# A minibinder against a Helicobacter FkbM methyltransferase

The target was an FkbM family methyltransferase from Helicobacter, possibly a single domain of it. Its site consisted of a largely hydrophobic strand and the strands, helices and loops around it.

Target sequence: MKKEDVVTLKLTDEDVEYKMYLPFKETDYIQKIVNETKQPYEYDMLQAMLQRIPKGGVVLDVGMNIANHSLFLAANGYKVFSFEANPKMSAIAKKSIALNGFENKIKVYEMGVSNREEVAHFAEEIPYNYGAMSLTQGAPSSAGGGKLQAPRRP

Starting binder, 69 residues: RELALLISARPPEGAEDARRRLRFVFIVDKDKVTADDLVRPIKEILEAHGEEVDEEGLRRMVEDALAAD

Computed backbone of the complex, before any changes:
């Protein structure tokens, strides 16, 4: 793990500091934003979650990706159970978790952990995927740290 | 006693911004729900957005979260 791929996020509003491993900070959309802003992706939404969830609460992060949301929540005192089916993303997330000593705050669940052979295909891509690329609609200009889309129910 | 669910799903096909993940946030009282009360809606949301769900893995995670203090 290269030291140049580790970014420190020092968040004055929350009075917390933690690290993220960003091996694709040059190409991956989420990783670029975090590297450029030194803030988590979707920071405004995460701050709103802090206002709604009692301190020290439990969060399920379904589709954690590189643990952007889980790391922020763990740094703020939450216990997180995080699910990610893409082994490339969970591998990045686990390094970030270890960098912060958050192994007791974030428990990672992977599709491959269930020992199902049919899921072995995921591995390959993808410094550049949909979850990392999404940014447009809503708040155009100075909303650099994160853009919230109103939750939708199918 | 509260538990928050943050669910990240693929946007619907034909969406103008197909690259943006949708975020669903729910807050529940974990003393008043069973594992099925959480697994079922998570699975429904993900499947409605074209994602495959490892239900056994998801259930294991939900059960662990409900048991946590």
């Amino acid at each position: 793990m290269k030291k140049e791929d580790v970014v420190t996020l020092k968040l004055t509003d929350e009075d917390v500091e933690y690290k993220m491993y960003l091996p694709f900070k040059e190409t991956d959309y989420i990783q670029k934003i975090v590297n450029e802003t030194k803030q988590p992706y979707e920071y405004d939404m995460l701050q709103a979650m802090l206002q709604r969830i009692p301190k020290g609460g439990v969060v399920l992060d379904v589709g954690m990706n590189i643990a952007n949301h889980s790391l922020f929540l763990a740094a703020n005192g939450y216990k997180v159970f995080s699910f990610e089916a893409n082994p490339k993303m969970s591998a990045i997330a686990k390094k970030s978790i270890a960098l912060n000593g958050f192994e007791n705050k974030i428990k990672v669940y992977e599709m491959g952990v269930s020992n199902r052979e049919e899921v072995a295909h995921f591995a390959e891509e993808i410094p550049y995927n949909y979850g990392a690329m999404s940014l447009t609609q809503g708040a155009p200009s100075s909303a650099g740290g994160g853009k919230l889309q109103a939750p939708r129910r199918p | 006693r509260e538990l928050a669910l943050l669910i990240s799903a693929r946007p619907p096909e034909g969406a103008e911004d197909a690259r943006r993940r949708l975020r669903f946030v729910f807050i529940v009282d974990k003393d008043k729900v069973t594992a099925d009360d959480l697994v079922r809606p998570i699975k429904e949301i993900l499947e409605a957005h074209g994602e495959e769900v490892d239900e056994e893995g998801l259930r294991r995670m939900v059960e662990d979260a409900l048991a946590a203090d």

Binding was never measured; all structures and outcomes here were computed predictions.

The binder's first strand paired with target Val58, Leu60 and Val62 through backbone hydrogen bonds. Its second helix covered target Phe81, Phe83 and Tyr109, and its Arg23 formed a salt bridge with target Glu42. Each variant was built on and compared with the baseline, the best design up to that point.

## The second helix and the loops

Ile27Glu, Met61Arg and Val62Tyr together made predicted binding far weaker, and the binder could not be placed reliably. Binder Met61 had nestled among target Leu60, Phe81, Ser82, Phe83 and Tyr109, a mostly nonpolar patch probably ill suited to arginine. Binder Ile27 had rested against target Arg52, while binder Val62 had only grazed target Leu60.

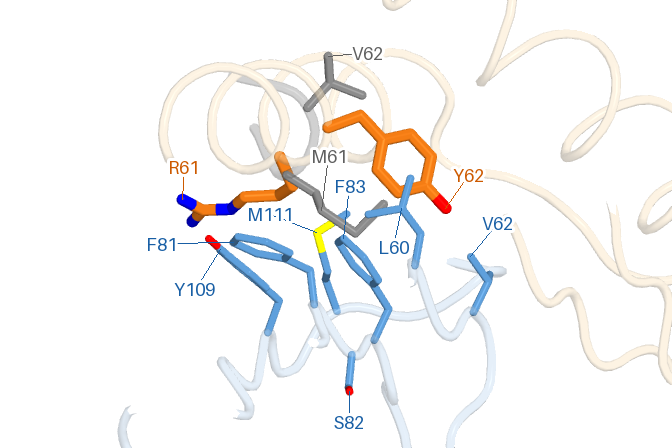
Met61Arg and Val62Tyr near target Leu60, Phe81 and Tyr109, with old side chains gray, new ones orange and target residues blue. Throughout, dashed lines are the polar contacts of just the one model drawn; the text follows the consensus of the predictions, so the two can differ.

The variant with Arg21Leu, Met61Arg and Val62Leu was also a much poorer predicted binder, again without a dependable pose. Binder Arg21, in a loop, had made no lasting contact, and the swap at binder position 62 was milder this time. Suspicion therefore fell on the shared Met61Arg, although it was never tested alone.

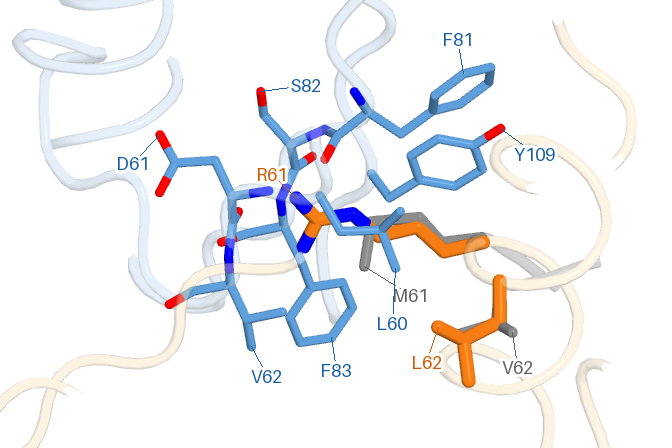
Met61Arg and Val62Leu, laid onto the earlier pose, near target Leu60, Phe81 and Phe83.

Ile7Val, Arg19Ser and Ile27Val left predicted binding about the same, so the starting design remained the baseline. In a shifted pose, binder Val7 still met target Val62, and binder position 19 still had no steady partner. The shorter Val27 hardly reached target Arg52, suggesting that this contact mattered little.

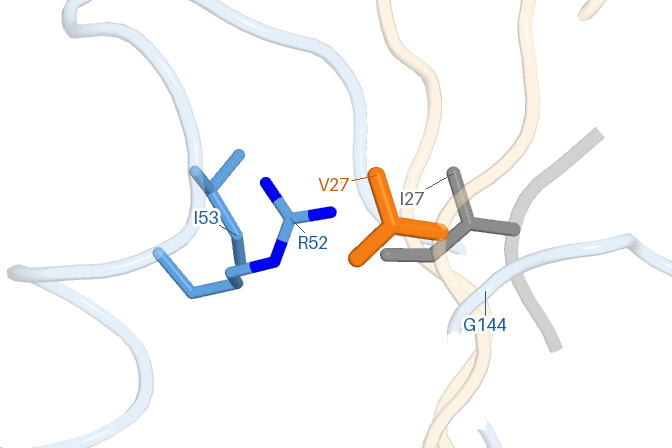
Ile27Val beside target Arg52 and Ile53.

With Glu16Asp, Leu22Glu and Lys30Met, predicted binding was stronger, and all three swaps entered the baseline. In a binder loop, Met30 settled against target Val58, which lysine had only brushed, plausibly because an uncharged side chain suited valine better. Neither Asp16 nor Glu22 held a target contact. The binder also moved, bringing its Leu58 onto target Phe83 while its Ile7 and Ile27 loosened from target Val62 and Arg52, so no single swap could be credited.

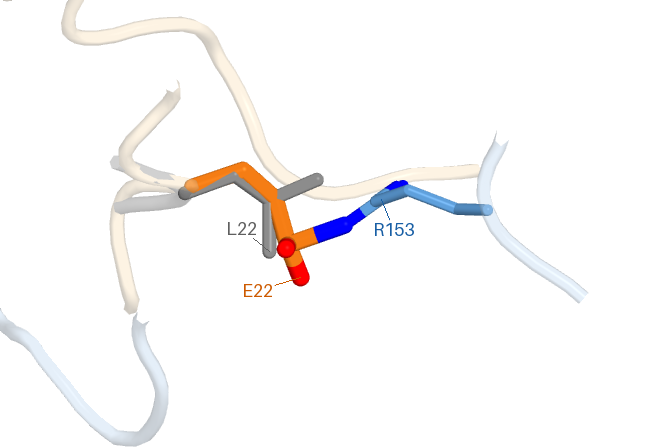
Leu22Glu with target Arg153, the old binder laid onto the new pose.

## The paired strand and its flanks

Leu3Ile, Leu5Ala and Ala65Gly gave a far poorer predicted binder with no trustworthy placement. All three original residues had leaned on target Leu60, two from the first strand and one from the second helix. Trimming Leu5 and Ala65 probably uncovered that hydrophobic surface, and glycine may also have loosened the helix.

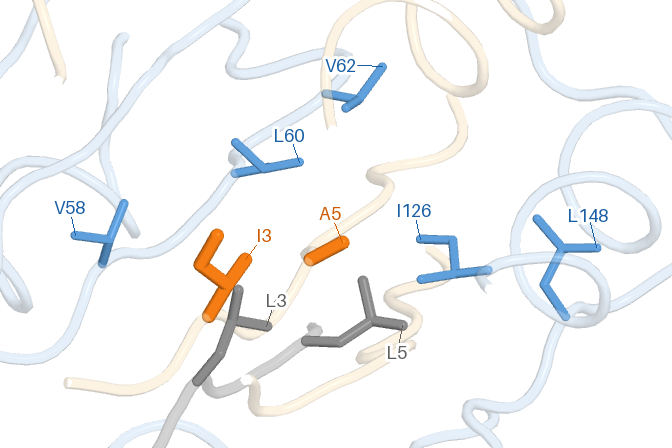
Leu3Ile and Leu5Ala near target Val58, Leu60 and Val62.

Predicted binding was much weaker with Ala4Gln, Arg19Leu and Phe26Leu, and the pose was uncertain. Binder Ala4 had fitted against target Ile53 and Val59 while its backbone paired with the target strand, leaving perhaps too little room for glutamine. Binder Arg19 and Phe26 had touched target Asn129 and Leu148, respectively, so those swaps may have contributed.

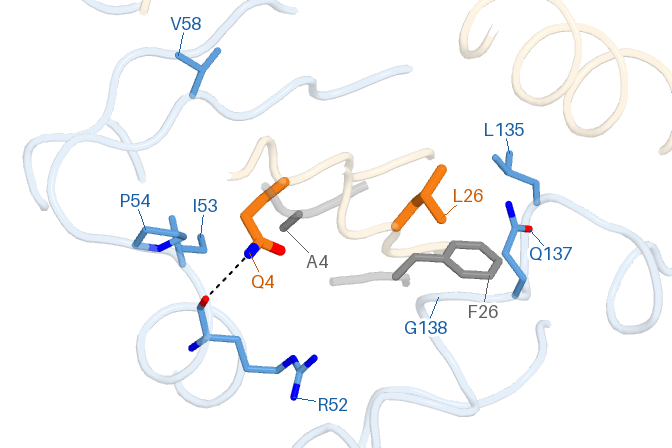
Ala4Gln and Phe26Leu with target Ile53, Val58 and Leu135.

Arg23Met, Glu52Arg and Ala65Val weakened predicted binding greatly. On the binder's second strand, Met23 lay against target His69 and could not replace the salt bridge to target Glu42. Binder Arg52 gained a backbone hydrogen bond to target Ser114 but traded one like-charged target neighbor, Glu118, for another, Arg116. Binder Val65 kept target Phe81 but lost Leu60.

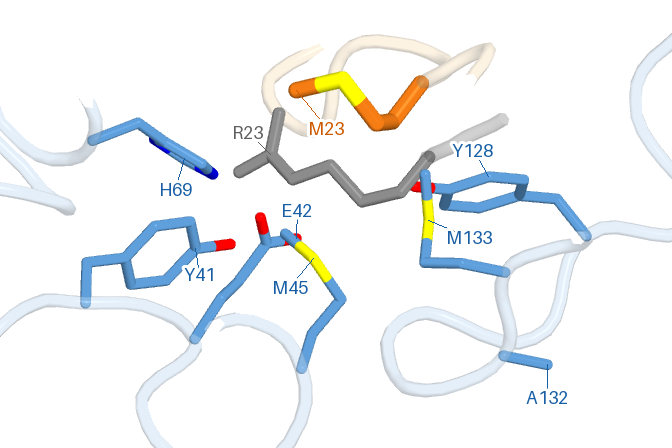
Arg23Met among target Glu42, Met45 and His69.

Combining Ile7Tyr, Pro41Gln and Ala68Val produced a much poorer predicted binder. Binder Tyr7, despite its size, still only skimmed target Val62, and Gln41 in the first helix gave up proline's contact with target Leu148. Binder Val68 reached target Val58 as well as Phe81, but the shifted pose separated binder Ser8 from target Gly63 and binder Leu58 from target Phe83.

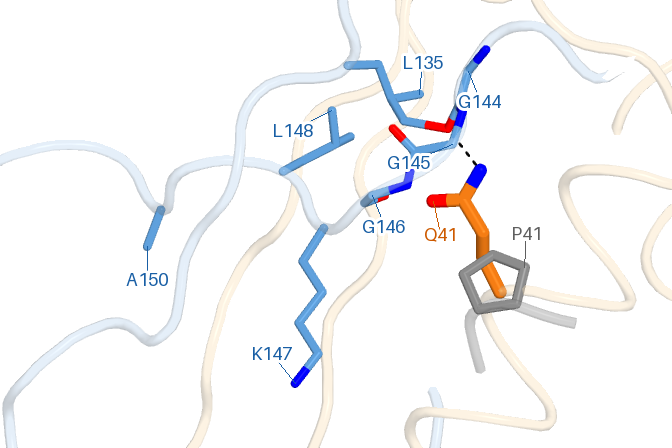
Pro41Gln near target Leu135 and Leu148.

## The binder's sheet and the loop at position 52

For Arg21Tyr, Phe26Leu and Glu52Arg, predicted binding was far weaker. Binder position 26 moved from target Leu148 to Leu135, and neither Tyr21 nor Arg52 found a steady partner. Removing the like-charge pairing with target Glu118 apparently did not offset the losses, which again included binder Leu58 on target Phe83.

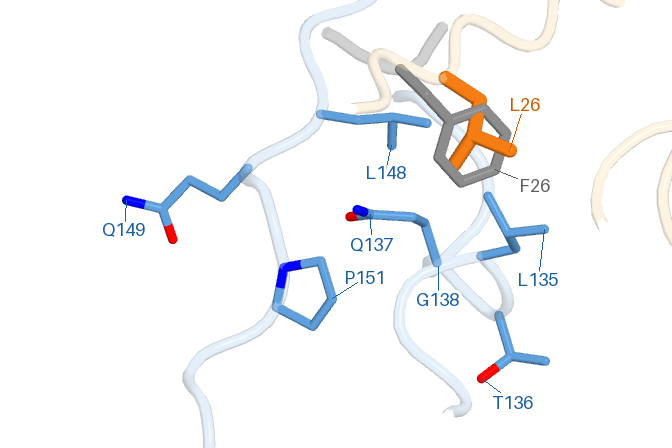
Phe26Leu with target Leu135, Thr136 and Leu148.

Glu22Arg, Phe24Glu and Glu52Ile made a poorer predicted binder. Binder Ile52 gained hydrophobic contacts with target Val119 and Phe122, whereas the charged side chains introduced on the second strand only grazed the target. As the pose moved, binder Ala4 left target Val59 and binder Leu58 left target Phe83, which may have outweighed the gain.

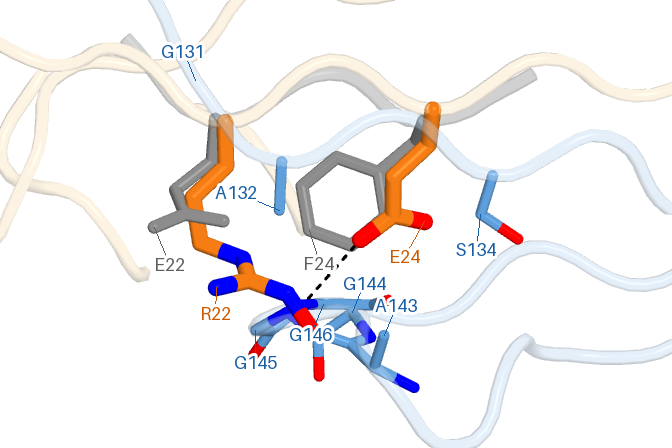
Phe24Glu and Glu22Arg near target Ala132, Ser134 and Gly144.

Much weaker predicted binding followed Ala4Pro, Leu5Ala and Pro12Arg, with no convincing pose. Proline lacks the amide hydrogen used in strand pairing, so it probably disrupted binder position 4's bonding with target Val58 and Leu60. Leu5Ala again shortened a side chain that had covered target Leu60, while binder Pro12 had had no regular partner.

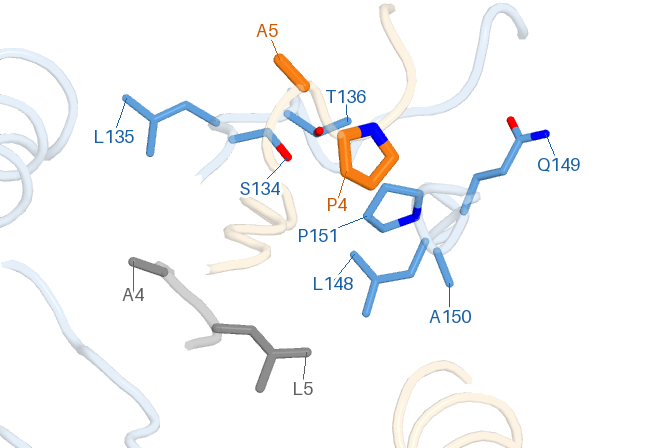
Ala4Pro and Leu5Ala, laid onto the earlier pose, with target Leu135, Thr136 and Leu148.

The variant carrying Glu22Lys, Val25Ala and Glu52Asp was a far poorer predicted binder. Binder Ala25 still touched target Leu135, as valine had, and Lys22 and Asp52 made no lasting contact. Binder Met30 slipped off target Val58, but the contacts did not readily explain so large a drop.

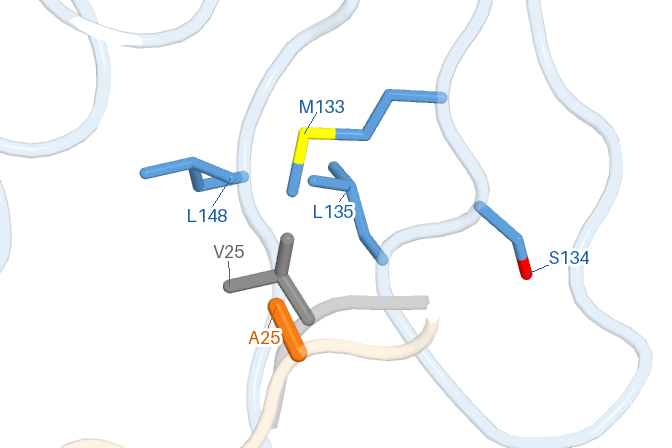
Val25Ala beside target Leu135 and Leu148.

Phe24Leu, Glu52Asp and Arg60Asn likewise left predicted binding far weaker. The new side chains made only glancing contacts: Leu24 with target Asn129, Asp52 with target Met111 and Val119, and Asn60, like the arginine before it, with target Tyr109. Glu52Asp was shared with the previous variant, but the cause remained unclear.

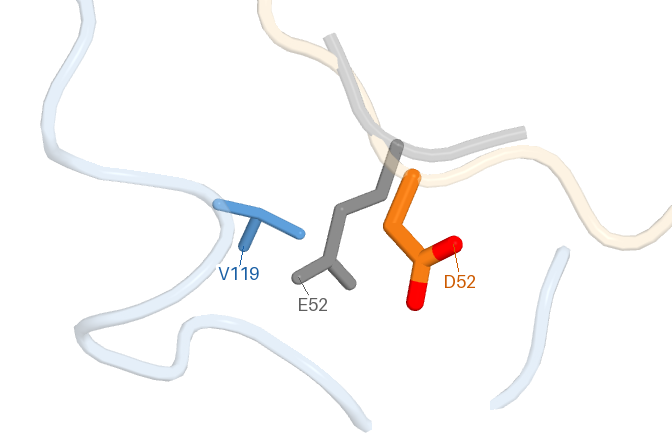
Glu52Asp near target Val119, the old binder laid onto the new pose.

## The faces of the two helices

Predicted binding was weaker with Ser8Ala, Asp17Glu and Pro41Lys. Binder Ala8 preserved the backbone bond to target Val62, and position 17 remained without a partner. Binder Lys41 lost proline's contact with target Leu148, a likelier cost, and the accompanying shift drew binder Met30 off target Val58 and loosened binder Arg23's packing against target Glu42.

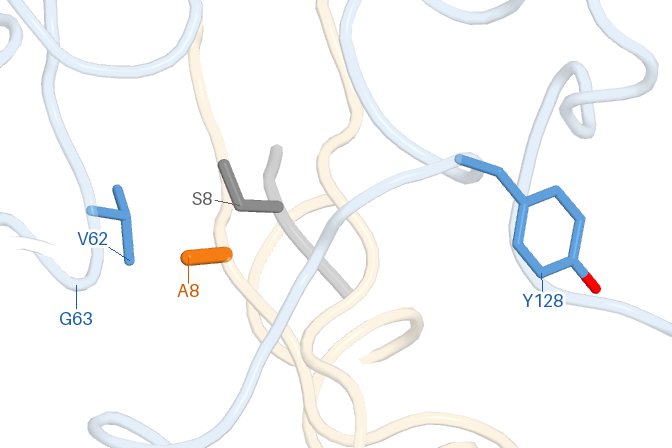
Ser8Ala beside target Val62, Gly63 and Tyr128.

Glu22Phe, Glu52Leu and Met61Trp yielded a much poorer predicted binder. Binder Phe22 and Leu52 picked up target Gln137 and Val119, respectively. Binder Trp61 kept target Phe83 and Tyr109 and reached Met111, but lost Leu60, Phe81 and Ser82. Its rigid ring probably fitted this patch less well than flexible methionine.

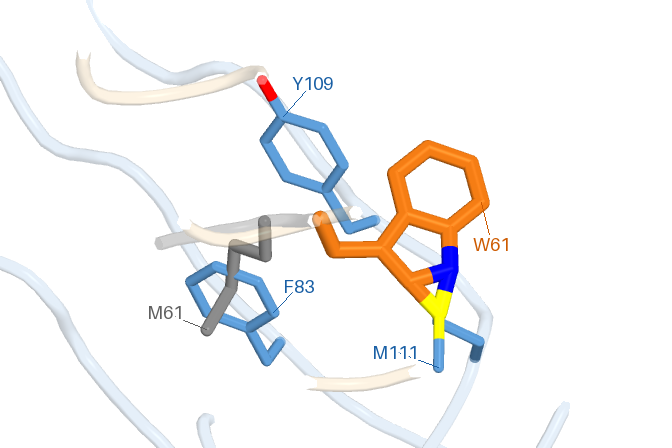
Met61Trp with target Phe83, Tyr109 and Met111, the old binder laid onto the new pose.

Ala18Pro, Asp37Tyr and Leu58Ile yielded a better predicted binder, which became the baseline. In the first helix, Asp37 had scarcely reached target Leu148, whereas Tyr37 lay against target Ala150 and Pro151, a natural nonpolar surface for an aromatic ring. Binder Ile58 retained target Phe83, now joined there by binder Asp54, and Pro18 had no steady contact. The tyrosine was a plausible source of the gain, though it was not isolated.

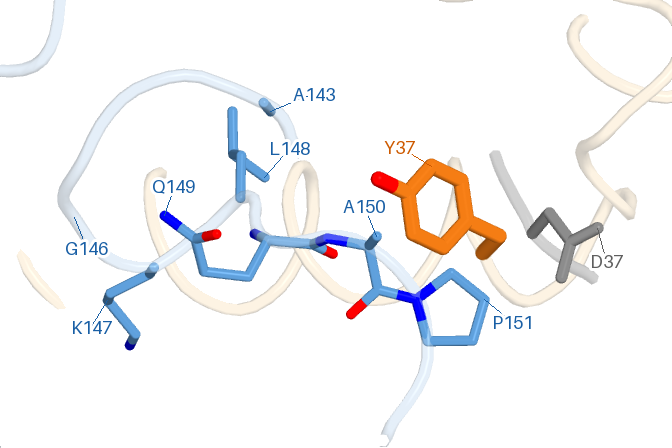
Asp37Tyr near target Leu148, Ala150 and Pro151.

## The whole interface

That variant was the best overall, with far stronger predicted binding than the start and a confidently modelled interface. It carried Glu16Asp, Ala18Pro, Leu22Glu, Lys30Met, Asp37Tyr and Leu58Ile.

Final binder: RELALLISARPPEGADDPRRRERFVFIVDMDKVTADYLVRPIKEILEAHGEEVDEEGIRRMVEDALAAD

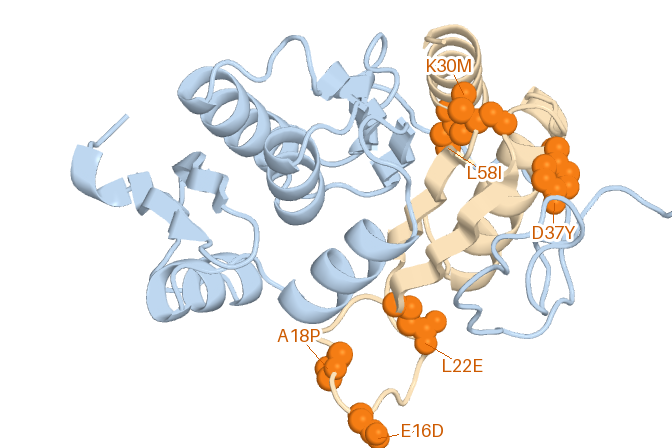
The final complex, with the target pale blue, the binder pale orange and side chains that differ from the start as orange spheres.

The predictions favored a binder strand paired with the target through positions 4, 6 and 8, with a small alanine at 4 and leucines at 3 and 5 over target Leu60. On the second helix, they favored a branched hydrophobic residue at 58, flexible Met61, and alanines at 65 and 68 against the target's aromatic patch. Around this core, the preferred design placed Arg23 by target Glu42, Met30 on target Val58, Phe26 on target Leu148 and Tyr37 on target Ala150 and Pro151.

Because swaps came in groups, the cautions were inferences. The predictions disfavored glutamine or proline at binder position 4, a shortened Leu5, charge or a bulky ring at 61, and loss of the Arg23 salt bridge. Every variant that replaced binder Phe26, Pro41 or Glu52 was also a poorer predicted binder, even when it gained new contacts.